The site considered here, on the Ig-like V-type domain of zebrafish (Danio rerio) Nectin 1b, is chemically mixed. Its strands and loops place nonpolar side chains among polar groups, so a binder has to cover the former while making up for any water it strips from the latter. The binder is a nanobody, and each variant is built on and compared with the running best. All structures and effects on binding are computed, not measured, and may be mistaken.

Target sequence: GDTVELKCLFINGKPPVKISQVTWQKLINGTKQNVAIANPALGVSVLTPFKDRVSFKHPAVRQRTPSSLEDTTIVFSSLRLSDEAAYICEYTTFPAGNRENMVNLT

Starting nanobody: EVQLVESGGGLVQPGRSLTLSCAASGSTDTYYEDGWYRQAPGKQRELVAAKLDTSTAYADSVKGRFTISRDNAKNSIYLQMNSLRPEDTALYYCARRLFTAPIETYWGQGTQVTVSS

Structure prediction before any mutation:
Amino acid sequence: GDTVELKCLFINGKPPVKISQVTWQKLINGTKQNVAIANPALGVSVLTPFKDRVSFKHPAVRQRTPSSLEDTTIVFSSLRLSDEAAYICEYTTFPAGNRENMVNLT
Amino acid sequence: EVQLVESGGGLVQPGRSLTLSCAASGSTDTYYEDGWYRQAPGKQRELVAAKLDTSTAYADSVKGRFTISRDNAKNSIYLQMNSLRPEDTALYYCARRLFTAPIETYWGQGTQVTVSS
């Protein structure tokens, strides 16, 4: 099957912040479905039904204990028509804050 | 489920100290961040202090004057505010961000701090 990347890159400002968690979600009729979660303290999870088809691209994120969350691009393998949707990449930062990017898969 | 109740606000003179308390109910095993925020009339809510595990962060305007702390036995979060200034006048909120998916944020109702001669 086809492979596609959904790109998400966090560009720090001044002063810099630390990324505490990244959450990828699929938007389905106004409802968010978790796809993948990365947290340096808690590890990485890819959720069903994405578990065998979605991975983080960057090796620093794919580790059991992620060492860097600036590039949390995910890769879909074995692409399906049902995967066509808007996806949200949410960065949760410390000190408190968040940033969202929306990426369409078409 | 987390509920947060702030207390300790009031009217104080410049240069004085005040301690805000936030009583949290609802224990959790998950990873979370506690924080204090403030909002002055006509301004956006801003982060004052945050604590995640052993890490702390402060807004530049309060560094060296304010200290965030936590008492696990009482499930309480504190903000020690020293050398208060009129520009510290605001409604102060405590917040707890649970690192669930999606992130769940719980807010208190706020406690007013007024610094005036």
């Amino acid at each position: 099957g086809d492979t596609v990347e959904l790109k998400c890159l966090f560009i720090n400002g001044k002063p810099p912040v630390k990324i505490s968690q990244v959450t990828w979600q699929k938007l389905i009729n106004g409802t968010k479905q978790n796809v993948a979660i990365a947290n340096p303290a808690l590890g990485v999870s890819v959720l069903t039904p994405f578990k065998d088809r979605v991975s983080f691209k960057h090796p620093a994120v794919r580790q059991r204990t992620p060492s860097s969350l600036e590039d949390t691009t995910i890769v879909f393998s074995s692409l399906r028509l049902s995967d066509e949707a808007a996806y949200i990449c949410e960065y949760t930062t410390f000190p408190a804050g968040n940033r969202e990017n929306m990426v369409n898969l078409t | 489920e987390v509920q947060l109740v702030e207390s300790g606000g009031g009217l104080v003179q410049p240069g004085r100290s005040l301690t805000l308390s936030c009583a949290a109910s609802g224990s959790t095993d998950t990873y979370y961040e506690d924080g204090w925020y403030r909002q002055a009339p006509g301004k956006q809510r801003e982060l004052v202090a945050a604590k995640l595990d052993t890490s702390t962060a402060y807004a530049d305007s309060v560094k060296g004057r304010f200290t965030i702390s936590r008492d696990n036995a009482k499930n309480s979060i504190y903000l020690q505010m020293n050398s208060l200034r009129p520009e510290d006048t605001a409604l102060y909120y405590c917040a707890r961000r649970l690192f669930t998916a999606p992130i769940e944020t719980y807010w208190g109702q706020g406690t007013q701090v007024t610094v005036s001669s």

Numbering is sequential along each chain and follows no antibody scheme. In the starting model, binder E33, L47, A50, L52, S55 and A57 gather around target F94, P95 and A96. Binder Y31 in CDR1 lies against target A41 and L42, while CDR3 reaches the strands bearing target Q21, N34 and T92.

Y31N+R97F alters two binder loops at once. Y31 rests on target A41 and L42, and R97 hydrogen-bonds to the backbone of target T93 and G97 while leaning on A96. The variant scores below the starting design, which stays the running best. Its placement on the target is uncertain. Losing either the tyrosine ring or the arginine's hydrogen bonds could be responsible, and the pair cannot separate these causes.

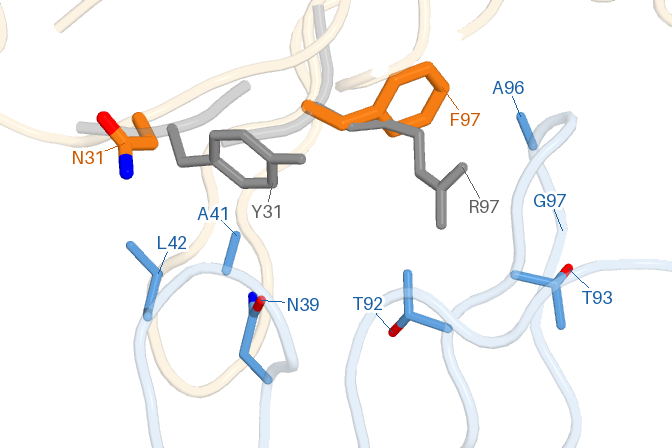
Y31N+R97F is laid onto the earlier pose near target N39, A41, L42, T93 and G97, with old side chains gray, new ones orange and target residues blue. These views use one predicted model apiece and draw its polar contacts as dashes; the description keeps to bonds found in a majority of the models.

P102N replaces a CDR3 proline that only grazes target Q25 and N34. This variant is expected to be a stronger binder and becomes the running best. N102 itself just brushes target N34. Elsewhere, binder S55 gains a hydrogen bond to target K18, and binder A101 loses its packing against target I37. Releasing the proline's backbone constraint may let the nanobody settle differently, but the local contacts do not explain the gain.

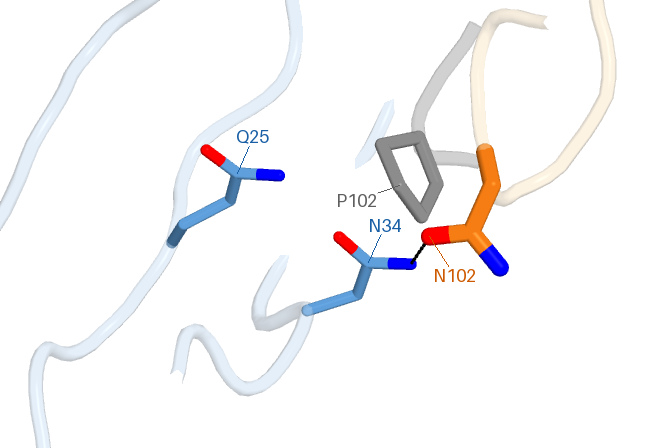
P102N is shown beside target Q25 and N34.

F99L exchanges the CDR3 ring that covers target S20, Q21 and T92 for a smaller, aliphatic side chain. It scores about level with the running best and is not kept. L99 makes only glancing contact with those residues and with target N39 and L42, so close packing by a ring appears dispensable here.

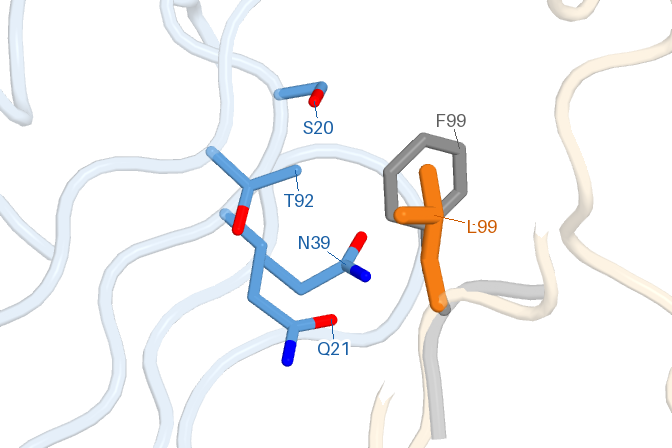
F99L is shown with target S20, Q21, N39 and T92.

F99N puts a polar amide in place of the same ring over target S20, Q21 and T92. A weaker binder is expected, and F99 stays. N99 skims the same residues as leucine does, so contacts alone do not distinguish the two. The position probably prefers a nonpolar side chain, since a partly buried amide gives up water without gaining a hydrogen bond here.

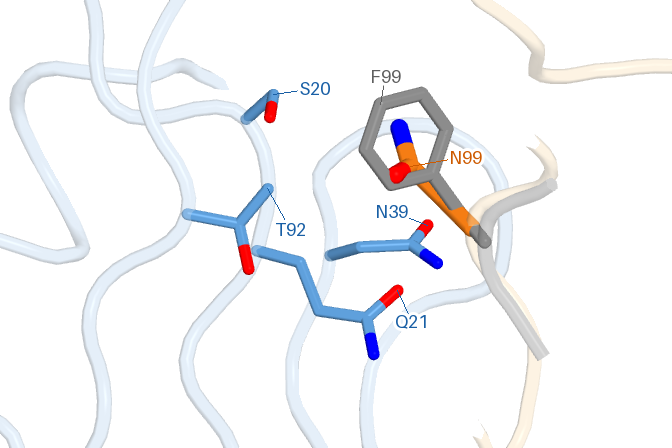
F99N appears among target S20, Q21, N39 and T92.

R97L changes only the arginine that bonds to the backbone of target T93 and G97 and contacts A96. The variant scores far below the running best, and no reliable binding geometry emerges. Arginine can donate hydrogen bonds to backbone carbonyls, whereas the shorter, nonpolar leucine side chain cannot, which likely accounts for the loss.

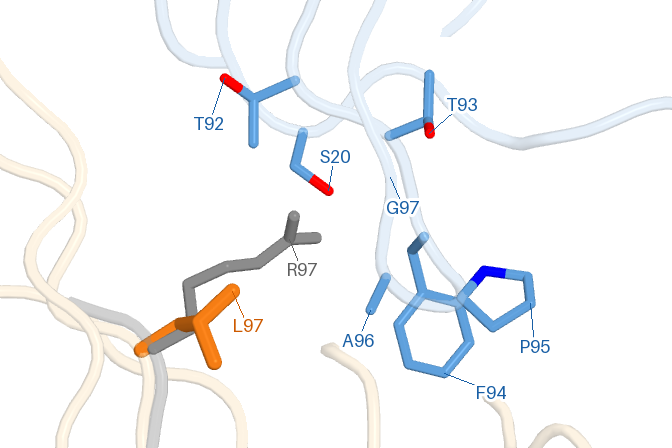
R97L is superimposed on the earlier pose, with target S20 and T92 through G97.

Y31P substitutes proline for the CDR1 tyrosine, which in the running best lies against target N39 and A41. The result is expected to be a much weaker binder and is set aside. The model cannot place it with confidence. Proline both removes the broad aromatic surface and restricts the loop backbone, and either effect could contribute.

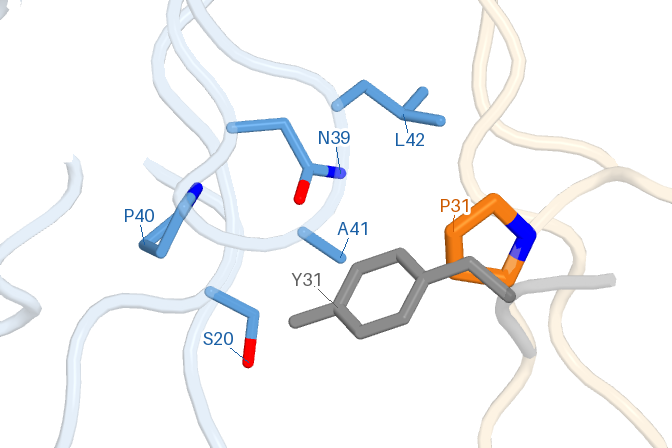
Y31P is shown near target S20, N39, P40, A41 and L42.

I103Y enlarges a CDR3 residue that sits against target T92. It scores below the running best, so isoleucine is retained. With the pose unresolved, no new contacts can be assigned, but the long phenolic side chain may fit poorly in a space that suits a compact, branched one.

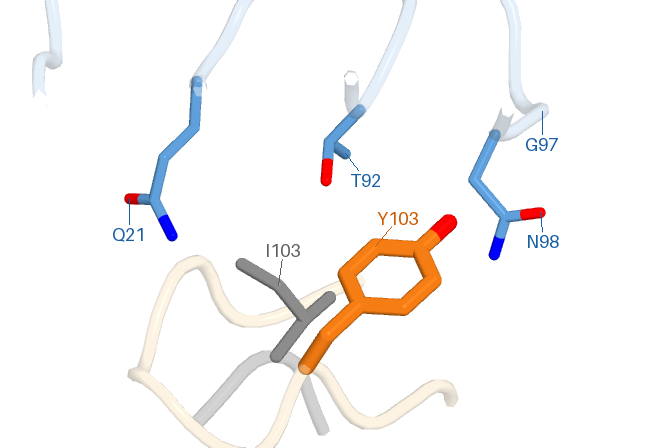
I103Y is drawn with target Q21, T92, G97 and N98.

T100L alters a CDR3 residue that hydrogen-bonds to target Q21 through its own backbone. Predicted binding is essentially unchanged, and the change is not carried forward. L100 lacks that bond and only brushes target Q21 and I37, while binder E33 gains contact with target P95. These shifts may offset each other, or the threonine side chain may simply contribute little.

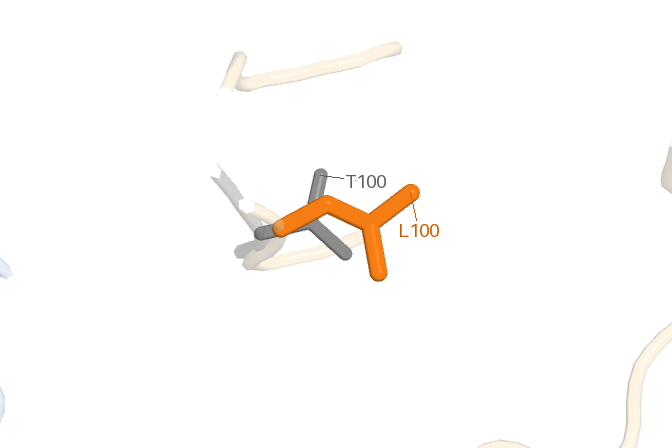
T100L is shown with no target residue close enough to be drawn.

A57Y+T100G enlarges the CDR2 alanine that touches target F94 and P95, and removes the side chain of the threonine whose backbone bonds to target Q21. The pair scores far above the running best and takes its place. Y57 lies against the same F94 and P95, G100 keeps the backbone bond, and binder I103 now also reaches target Q21. A tyrosine ring can plausibly cover more of the phenylalanine and proline than a methyl group can, while glycine may help CDR3 settle. Neither change is tested alone, so the gain belongs to the pair.

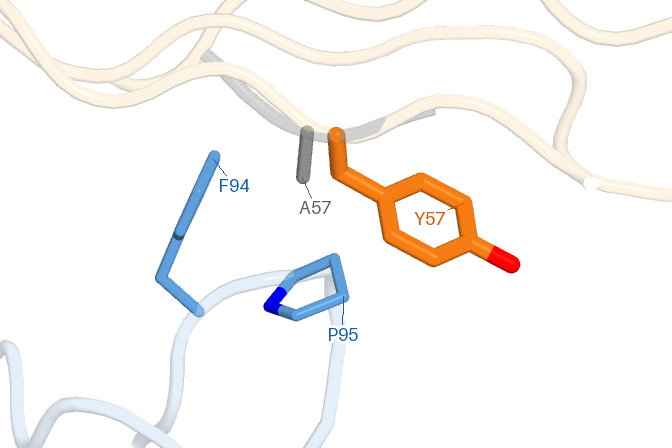
The A57Y change is shown against target F94 and P95.

Y57R trades the newly introduced ring on target F94 and P95 for a flexible, charged side chain. This variant is expected to bind far more weakly than the running best, and its orientation on the target is unclear. Arginine is also large, so size alone seems insufficient; its charge is probably costly to bury against this nonpolar patch.

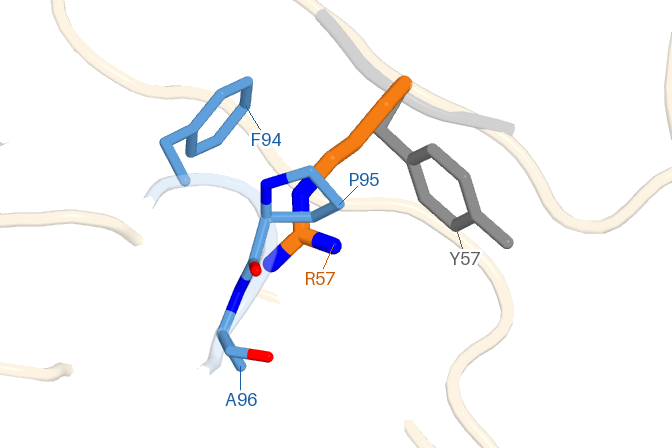
Y57R is overlaid on the earlier pose beside target F94, P95 and A96.

Y57Q+R97H replaces both the ring on target F94 and P95 and the arginine that bonds to target T93 and G97. The combination scores far below the running best and yields no dependable pose. Glutamine lacks an aromatic face, and histidine is probably too short to reproduce the arginine's bonds, but the share of each in the loss is unknown.

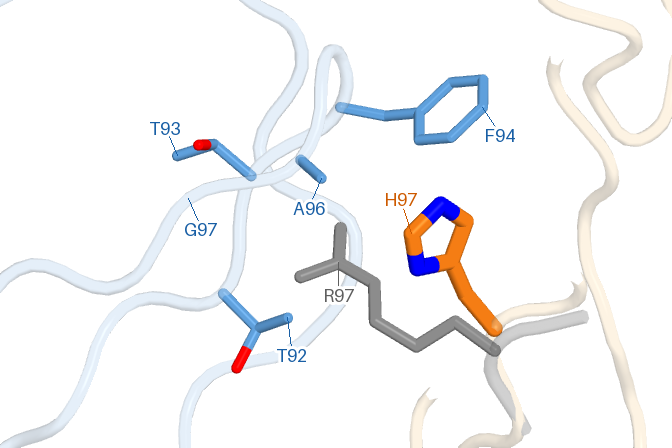
The R97H change is shown with target T92, T93, F94, A96 and G97.

R97L is now made in the design carrying Y57 and G100, where the arginine still engages target T93, A96 and G97. A much weaker binder is again expected, and again the pose is uncertain. The improved interface apparently cannot compensate for losing the arginine's hydrogen bonds to the target backbone.

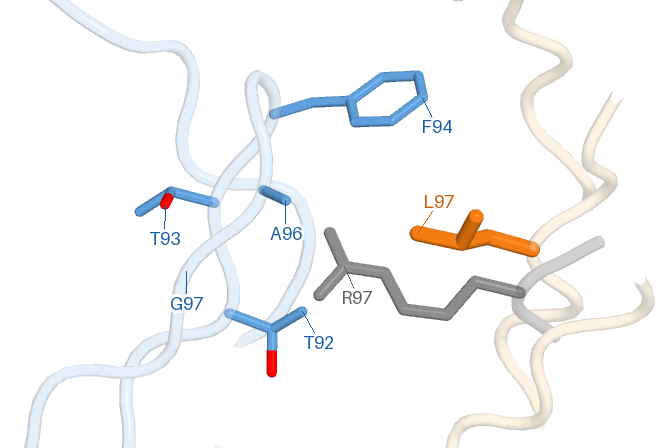
R97L is drawn near target T92, T93, F94, A96 and G97.

K51I+S55D changes two CDR2 residues: K51 has only marginal contact with target F94, whereas S55 rests on F94 and hydrogen-bonds to target K18. The variant scores on a par with the running best, and neither change is adopted. I51 remains peripheral, while D55 touches both target residues and forms a salt bridge with K18. Trading a hydrogen bond for an ion pair may bring little net benefit, or the two changes may cancel.

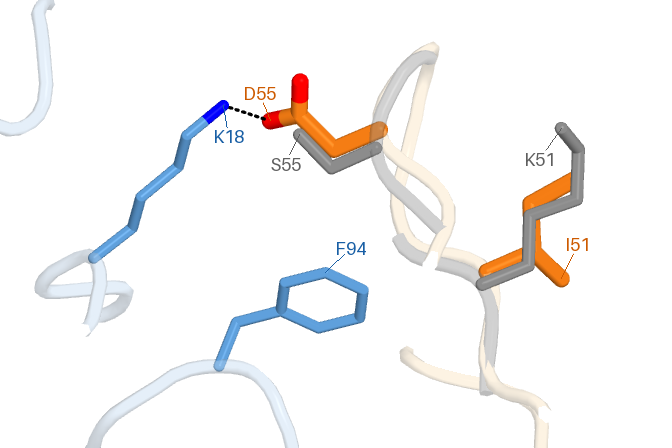
K51I+S55D is shown with target K18 and F94.

Y57F removes the hydroxyl from the ring that covers target F94 and P95. Expected binding is about the same, and tyrosine stays. F57 preserves both contacts. Taken with the arginine result, this suggests that the ring does the work at this position and the hydroxyl adds little.

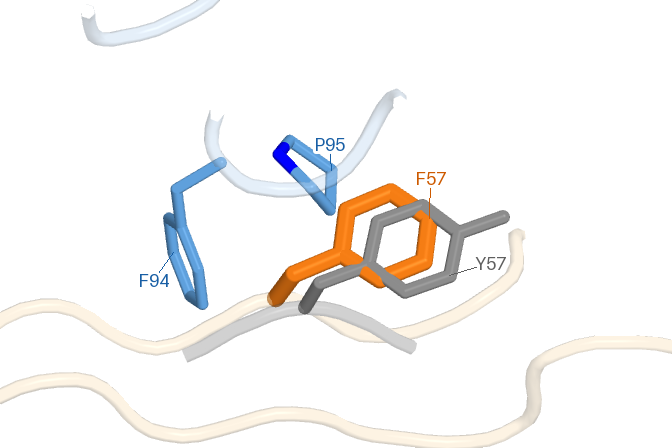
Y57F appears beside target F94 and P95.

Y31K replaces a tyrosine that now hydrogen-bonds to the backbone of target S20 and lies across N39, P40 and A41. The variant scores far below the running best. Of these contacts, K31 retains only A41. A slender, charged chain probably cannot stand in for the broad ring, a reading consistent with the losses in the proline and asparagine-containing variants.

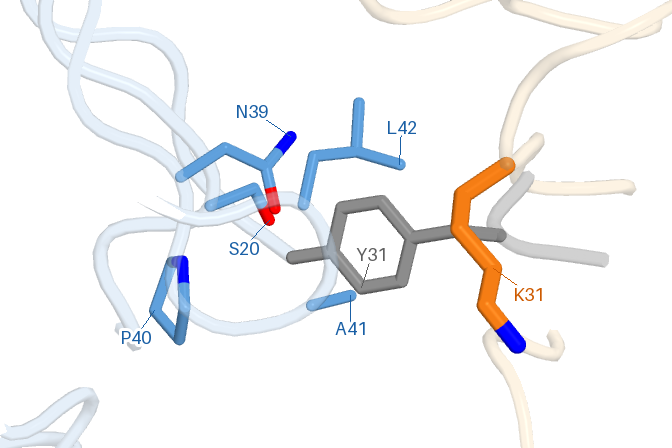
Y31K is shown among target S20, N39, P40, A41 and L42.

L52D introduces a carboxylate where a CDR2 leucine contacts target F94. It scores above the running best and is carried forward. D52 still touches F94 and adds a salt bridge to target K18. Binder T54 also gains a hydrogen bond to K18, and binder E33 picks up contact with target P95. The likely benefit is new polar pairing with the lysine while contact with F94 is kept. Unlike the aspartate at binder position 55, this one replaces a residue that had no bond to K18.

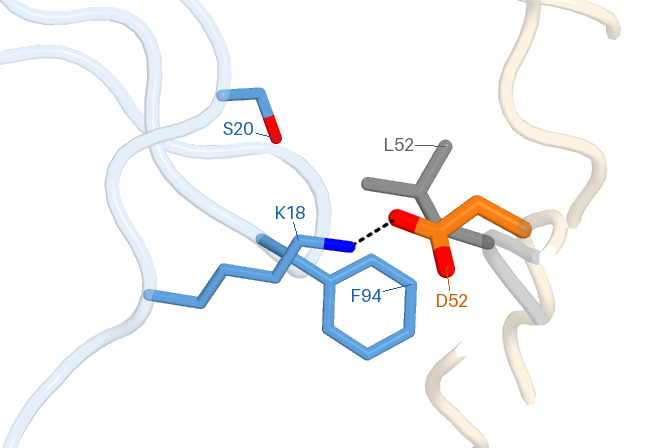
L52D is shown with target K18, S20 and F94.

The best design overall carries L52D+A57Y+T100G+P102N. It scores far above the starting nanobody, and its interface is predicted with confidence.

Final sequence: EVQLVESGGGLVQPGRSLTLSCAASGSTDTYYEDGWYRQAPGKQRELVAAKDDTSTYYADSVKGRFTISRDNAKNSIYLQMNSLRPEDTALYYCARRLFGANIETYWGQGTQVTVSS

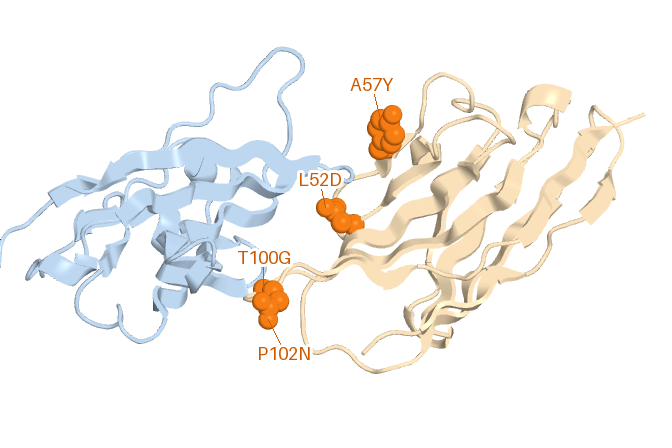
The whole final complex is shown with the target pale blue, the binder pale orange and the side chains that differ from the start as orange spheres.

The predictions favor a binder that surrounds target F94 and P95, with an aromatic ring, tyrosine or phenylalanine, at binder position 57. They also favor arginine at binder position 97, bonding to the backbone of target T93 and G97, and tyrosine at 31, covering the surface around target A41. Aspartate at binder position 52 suits target K18, although a salt bridge to that lysine does not always bring a predicted gain. Within CDR3, the preferred residues are a nonpolar one at 99, isoleucine over tyrosine at 103 and asparagine over proline at 102, while position 100 is tolerant and holds glycine in the best design. The changes most to avoid are those that remove the binder's R97, put proline or lysine at 31, or replace the ring at 57 with a positively charged side chain.